# Tuning a minibinder against a Streptomyces peptidoglycan binding-like domain

The target, from a Streptomyces peptidoglycan binding-like domain-containing protein: MAQGPDDICNFTDSRPTLQRGSSGAAVQQAQCYLNQAIGAGLDEDGDFGRLTQSATRDFQRCAGIVVDGRIGAQTWSFLSFWANAPGAPFC

The starting minibinder, 88 residues long: SMTKKEKQMLLSKLFIMALDGHENGMSEEKEKEYKRDMRILVKNINEEEVETHKRLVRRMAKTMSKEDAEVMEGVIEWMEELYEEKLQ

Modelled complex:
Amino acid sequence: MAQGPDDICNFTDSRPTLQRGSSGAAVQQAQCYLNQAIGAGLDEDGDFGRLTQSATRDFQRCAGIVVDGRIGAQTWSFLSFWANAPGAPFC
Amino acid sequence: SMTKKEKQMLLSKLFIMALDGHENGMSEEKEKEYKRDMRILVKNINEEEVETHKRLVRRMAKTMSKEDAEVMEGVIEWMEELYEEKLQ
């Protein structure tokens, strides 16, 4: 499914589970969402390293969802919601 | 008196409460808190914000199960109903 025209992040419409060691366009998408949602300041380089994991945990903690540093379906959904919301970044 | 940030965070927390309540049940105390917080949100939002949140929930639902997406739609529908009651 293609990205919507109103999404602030447009690297890919793919939403696989991501974790430390993941790479590719979906990681760039997540990094973009983290930057928009909480001002994480990540390079959107497509490498899910220590800084991306830490930012993921920070987001999960702020949003009140499970804090595991992995991006599954719930984390993708809340990232999309927060990143595109008026008044981002939060926390 | 609520900022846009505060309203978005409150709505996000309402979504989490609804998903958890659907999965695990809600105590009477939690249900009262949920209803109270929704009414606080509705007192502080305008029609544009209602429409924006509806669009965002639709985007969100792409990565949710059908069951979870229905819960989220229900939260937004109730928010909209309360907003419309406020206008009357």

The site centers on a target helix bearing Ser77, Phe78, Phe81, Trp82 and Asn84, followed by a loop with Ala85, Pro86 and Phe90. The binder lays helices 1 and 3 against this surface and also reaches the target's Asp6 and Asp7.

Every structure and effect reported here comes from a computational model's assessment of the interface, not from measurement. Each design is compared with the baseline, the best design up to that point.

## Design 1: K62R

Binder Lys62, on helix 3, has no consistent contact with the target. By the model's reckoning, the K62R variant is about as good a binder as the baseline. Arginine finds no partner either, which probably explains why exchanging these positive side chains matters little. Lysine stays.

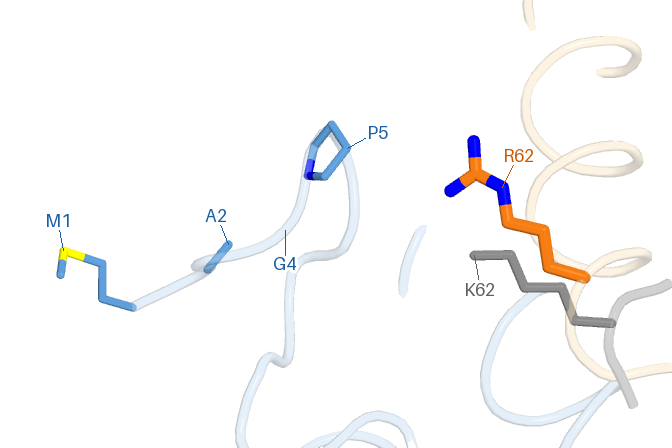
K62R, with the old side chain in gray, the new one in orange, and target Met1, Ala2, Gly4 and Pro5 in blue. Dashes in these pictures mark polar contacts in a single prediction; the discussion ignores those that don't recur across predictions.

## Design 2: F15W

Binder Phe15, on helix 1, rests against target Phe78 and Phe81. Predicted affinity after F15W stands below that of the baseline. The model cannot place this variant reliably, so crowding by the larger ring is only a guess. Phenylalanine stays.

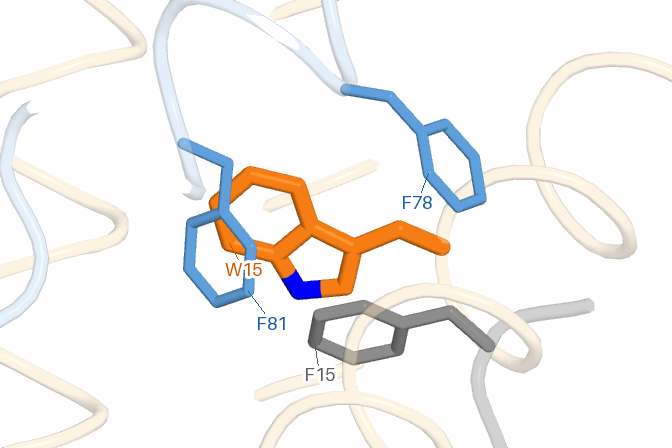
F15W beside target Phe78 and Phe81.

## Design 3: R59I

Binder Arg59, on helix 3, lies against target Asp6 and Asp7. The computed binding outcome for R59I, relative to the baseline, is a large gain. Isoleucine touches target Asp6 and Asn84, while binder Met9 picks up target Trp82 and binder Ser12 picks up Phe78. Although arginine looks a natural partner for aspartates, a compact nonpolar side chain seems to seat the binder better. R59I joins the baseline.

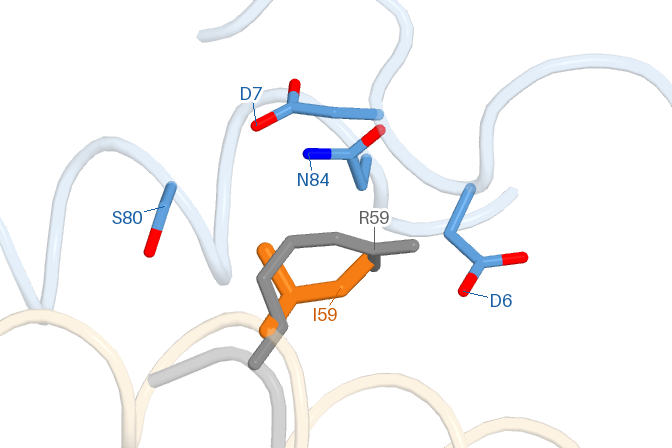
R59I among target Asp6, Asp7, Ser80 and Asn84.

## Design 4: I59N

Binder Ile59 contacts target Asp6 and Asn84. All told, the I59N variant is predicted to bind much more weakly. Asparagine only grazes Asp6, and binder Thr63 loses its contact with target Trp76 and its hydrogen bond to the Ser77 backbone. Being shorter than arginine is apparently not enough without nonpolar surface. Isoleucine stays.

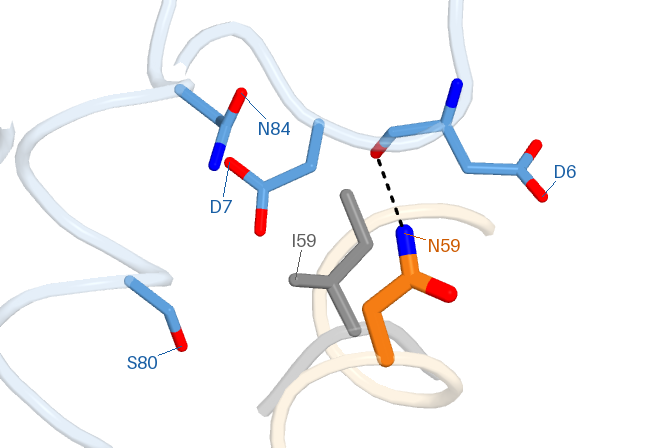
I59N among target Asp6, Asp7, Ser80 and Asn84.

## Design 5: S12V

Binder Ser12, on helix 1, touches target Phe78 and Trp82 and hydrogen-bonds to the latter. Modeling suggests that S12V costs the binder a great deal of affinity. Valine touches both rings and adds target Phe81, but cannot form the hydrogen bond. That loss, or a branched side chain in a tight space, may be responsible. Serine stays.

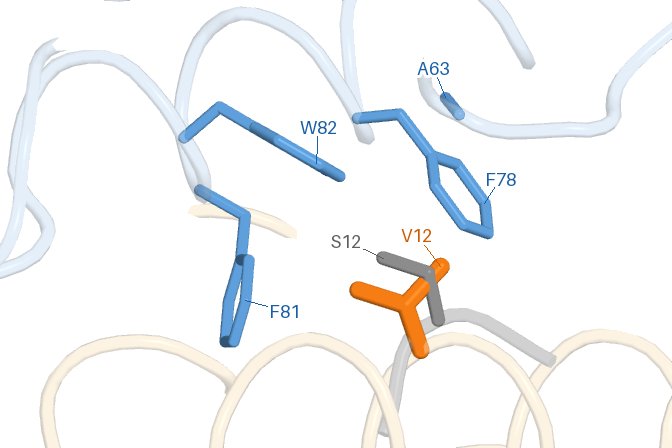
S12V with target Ala63, Phe78, Phe81 and Trp82.

## Design 6: L56E

Binder Leu56, on helix 3, nestles against target Phe81, Asn84 and Ala85. The model rates the L56E variant a far weaker binder than the baseline. Glutamate keeps only Phe81, and binder Thr63 loses its hydrogen bond to the target's Ser77 backbone. Partly burying a charge beside an aromatic ring is probably costly. The mutation is dropped.

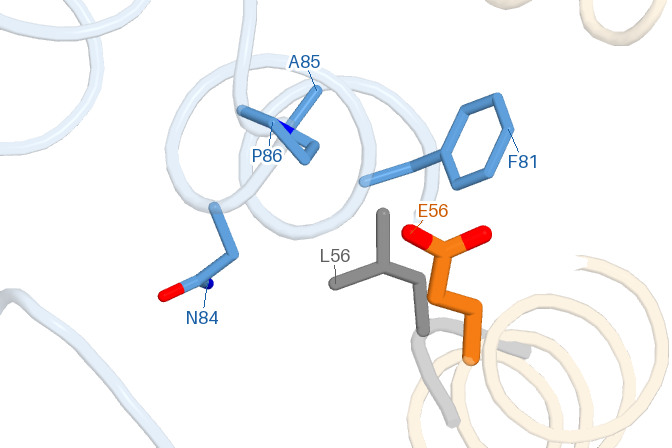
L56E with target Phe81, Asn84, Ala85 and Pro86.

## Design 7: L56F

An aromatic ring now replaces binder Leu56 opposite target Phe81, Asn84 and Ala85. Computed affinity after L56F falls far below that of the baseline. No dependable bound arrangement emerges, so contacts cannot explain the result, though the rigid ring may be too bulky. Leucine stays.

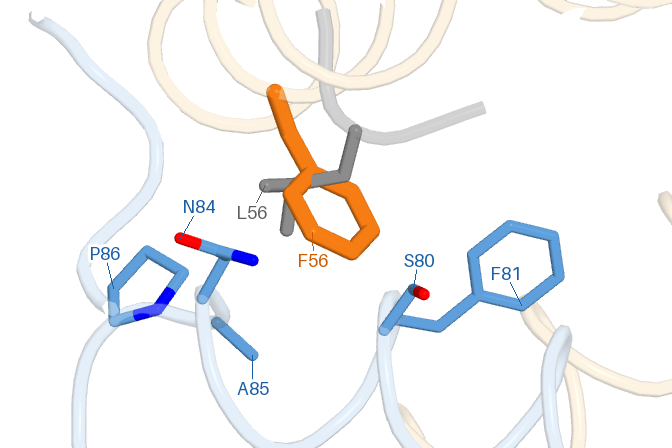
L56F with target Ser80, Phe81, Asn84, Ala85 and Pro86.

## Design 8: K4E

Binder Lys4, on helix 1, just brushes target Pro86, Gly87 and Phe90. Against the baseline, the predicted binding outcome for K4E is a wash. Glutamate skims the same residues, suggesting that charge matters little at this edge. The baseline is unchanged.

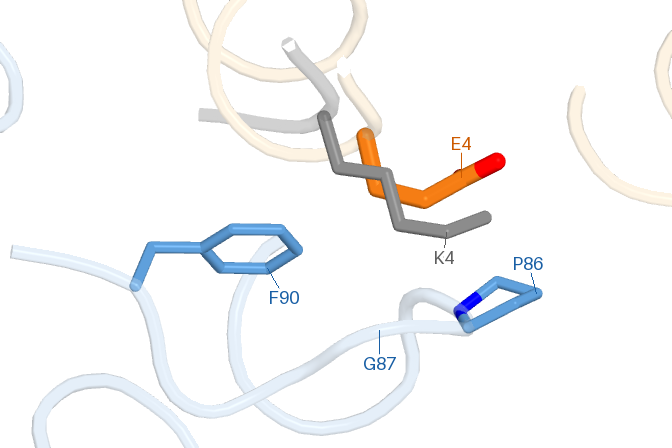
K4E near target Pro86, Gly87 and Phe90.

## Design 9: Q8W

Binder Gln8, on helix 1, sits among target Phe81, Trp82 and Phe90. Overall, the Q8W variant is expected to bind far more weakly. Tryptophan keeps these neighbors and adds target Ala85, but binder Ser12 loses target Phe78. The big ring may disturb the nearby fit despite its extra reach. Glutamine stays.

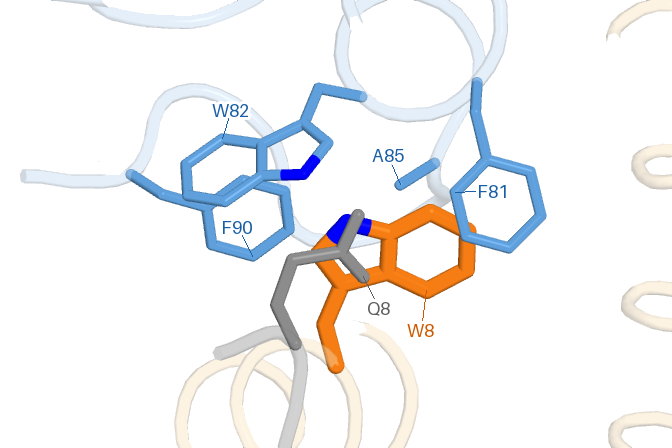
Q8W among target Phe81, Trp82, Ala85 and Phe90.

## Design 10: L56M

Methionine offers a flexible alternative to binder Leu56, which meets target Phe81, Asn84 and Ala85. Modeling indicates that, upon L56M, the binder loses much of its affinity. Methionine has the same partners, though binder Ser12 slips off target Phe78, so the contacts explain little. Taken with glutamate and phenylalanine, this suggests that leucine's particular branched shape matters. Leucine is retained.

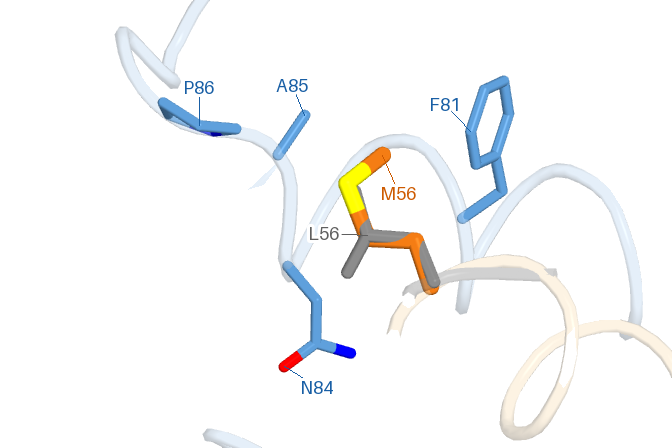
L56M with target Phe81, Asn84, Ala85 and Pro86.

## Design 11: L11F

Binder Leu11, on helix 1, leans on target Phe81. In the model's estimate, the L11F variant binds about as well as the baseline. Phenylalanine preserves the contact, and binder His53 also reaches Phe81. There appears to be room for either hydrophobic side chain. Leucine stays.

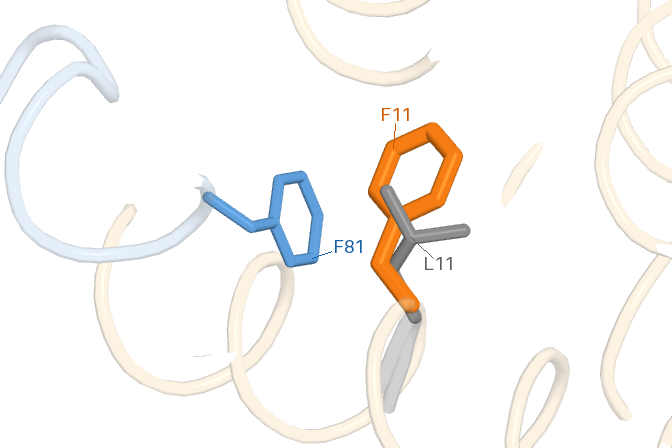
L11F beside target Phe81.

## Design 12: M60A

Binder Met60, on helix 3, touches target Ser77, Phe78 and Phe81, and its backbone hydrogen-bonds to Ser77. Predicted affinity after M60A stands above that of the baseline. Alanine sits against target Ser80 and Phe81. Contacts also rearrange along helix 1, where binder Lys4 gains a hydrogen bond to the target's Pro86 backbone and binder Leu11 reaches Trp82. Removing bulk may let the helices settle more comfortably. M60A is carried forward with R59I.

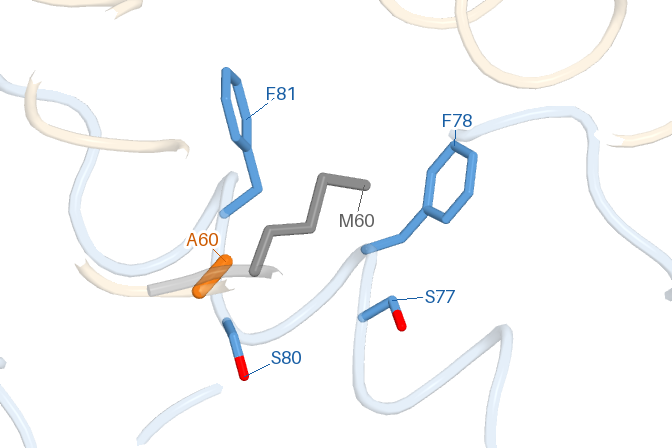
M60A with target Ser77, Phe78, Ser80 and Phe81.

## Design 13: F15Y

This mutation adds a hydroxyl to binder Phe15, which contacts target Phe78 and Phe81. The modeled binding outcome for F15Y, compared with the baseline, is a large loss. Tyrosine meets the same rings, but the hydrogen bond from binder Lys4 to target Pro86 disappears. The hydroxyl may be hard to accommodate in these nonpolar surroundings. The mutation is dropped.

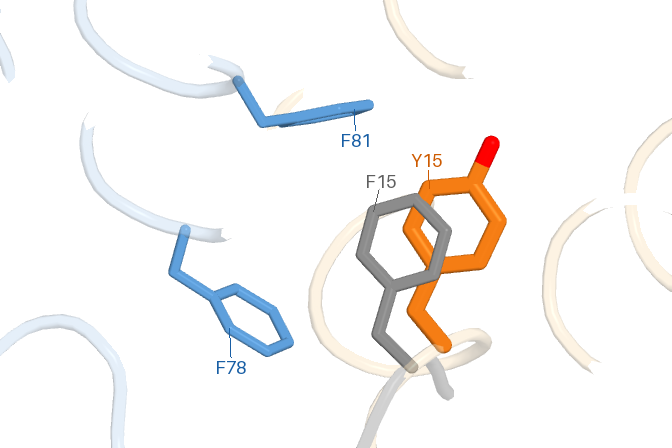
F15Y beside target Phe78 and Phe81.

## Design 14: Q8L

In the current baseline, binder Gln8 touches target Trp82 and Phe90. All told, the Q8L variant is predicted to bind much more weakly. Leucine adds target Phe81 and Ala85, while binder Lys4 loses its hydrogen bond to target Pro86. Since tryptophan also fares badly, glutamine's polarity or slender shape probably matters more than extra hydrophobic contact. Glutamine stays.

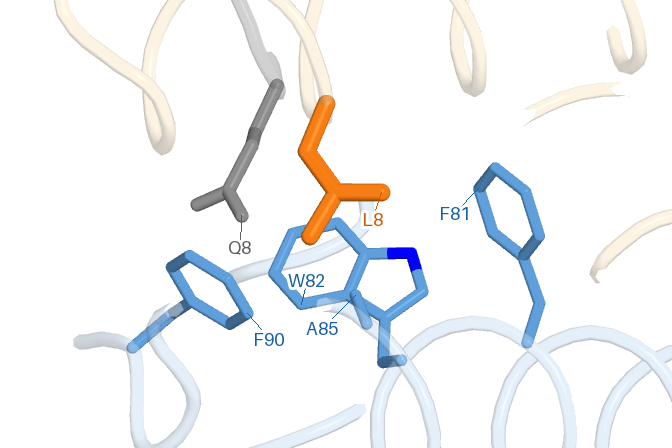
Q8L among target Phe81, Trp82, Ala85 and Phe90.

## Design 15: F15M

A flexible chain replaces the ring of binder Phe15, next to target Phe78 and Phe81. Modeling suggests that, upon F15M, the binder gains affinity. Methionine keeps both partners while the binder shifts position. Binder Lys5 now meets target Phe90 and binder Met9 meets Trp82, although binder Gln8 leaves Phe90. A pliable nonpolar chain may fit here better than any of the rings tried. F15M enters the baseline.

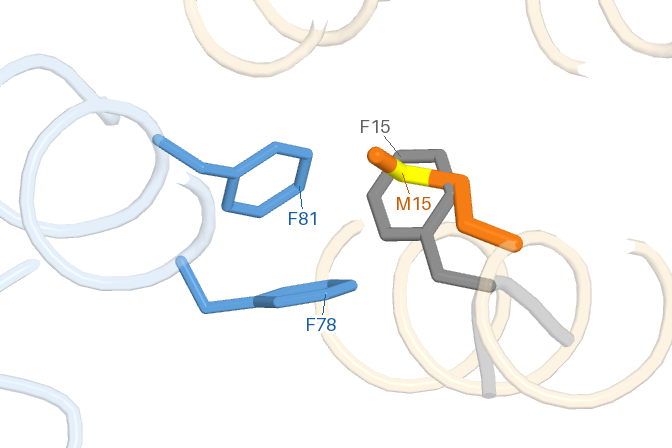
F15M beside target Phe78 and Phe81.

## Design 16: R55E

Binder Arg55, on helix 3, makes only glancing contact with target Pro5, Asp6 and Asn84. Expected affinity after R55E lies below that of the baseline. Glutamate has no lasting contact with the target. A plausible cause is that attraction to the target's Asp6 turns into repulsion, since charges act without close packing. Arginine stays.

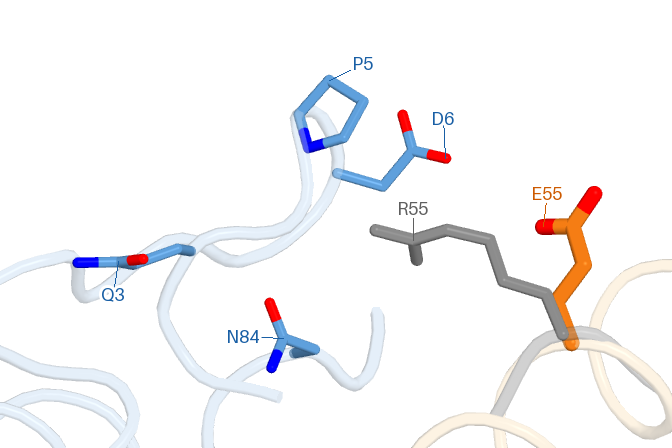
R55E near target Gln3, Pro5, Asp6 and Asn84.

## Design 17: K5Y

Binder Lys5, on helix 1, lies against target Phe90. The computed binding outcome for K5Y is roughly a tie with the baseline. Tyrosine touches both Phe90 and Trp82 of the target, but binder Met9 loses Phe90, so the changes may cancel. Lysine stays.

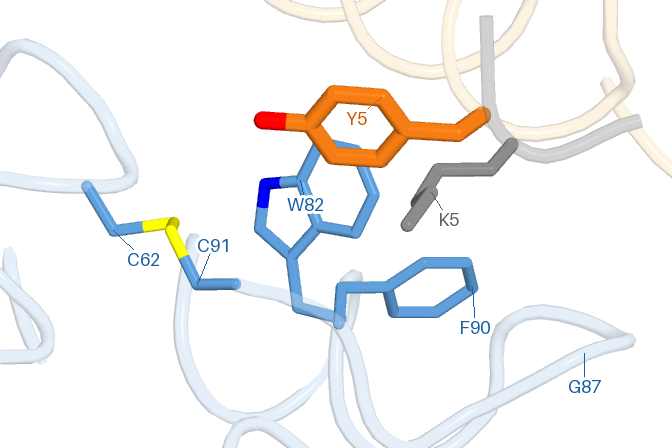
K5Y with target Cys62, Trp82, Gly87, Phe90 and Cys91.

## Design 18: A60G

Binder Ala60 now touches target Ser77 and hydrogen-bonds to it through the binder backbone. On balance, the A60G variant is predicted to bind much as the baseline does. Glycine gives up the packing but keeps the hydrogen bond, consistent with this position mainly needing to be small. Alanine stays.

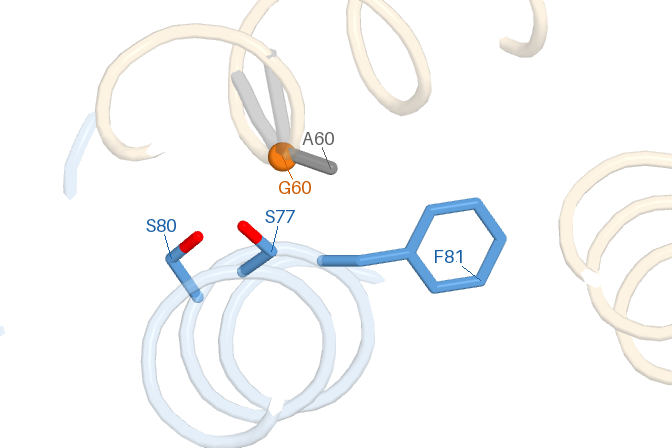
A60G with target Ser77, Ser80 and Phe81.

## Design 19: K4M

Binder Lys4 now rests on target Pro86. Modeling suggests that, upon K4M, the binder retains its affinity. Methionine makes the same contact, which again implies that the positive charge is dispensable. The baseline is unchanged.

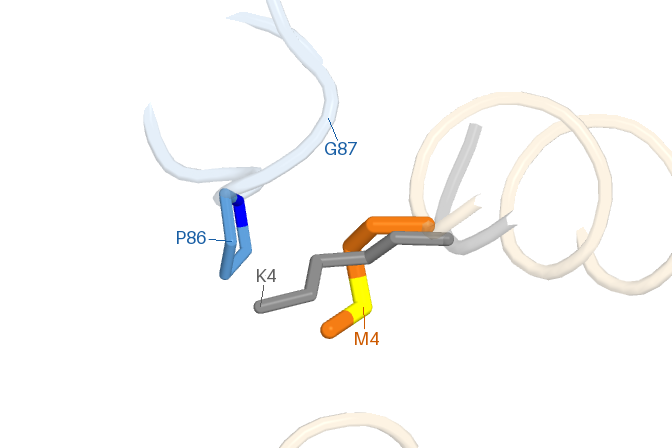
K4M near target Pro86 and Gly87.

## What this target wants from a binder

The best design carries R59I, M60A and F15M. It is predicted to bind far better than the start, and its interface is modeled with confidence.

Its sequence: SMTKKEKQMLLSKLMIMALDGHENGMSEEKEKEYKRDMRILVKNINEEEVETHKRLVRIAAKTMSKEDAEVMEGVIEWMEELYEEKLQ

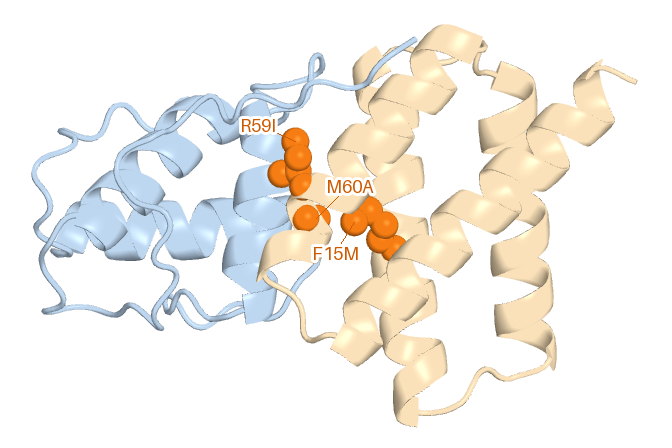
The whole final complex, with the target in pale blue, the binder in pale orange, and side chains that differ from the start as orange spheres.

The predictions favor a binder that covers the target's Phe78, Phe81 and Trp82 with side chains of modest size. On binder helix 1, they prefer flexible, nonpolar methionine at 15 over phenylalanine, and disfavor tryptophan and tyrosine there. Position 11 accepts leucine or phenylalanine. Polar Gln8 and small Ser12 are preferred to the hydrophobic replacements tried. In the final model, Gln8 hydrogen-bonds to the target's Gly87 backbone, while Ser12 touches target Phe78 and Phe81 without its earlier hydrogen bond, so its size may be what counts.

On binder helix 3, the predictions favor leucine specifically at 56, branched and nonpolar isoleucine at 59, and a small alanine or glycine at 60. Binder Ala60 and Thr63 both hydrogen-bond to target Ser77, though no design tests Thr63. Binder positions 4, 5 and 62 are indifferent to the mutations tried.

The predictions argue against negative charge at binder positions 55 and 56, polar side chains at 59, and added hydrophobic bulk at 8 and 12. On this aromatic surface, a side chain can touch more of the target and still lower predicted affinity.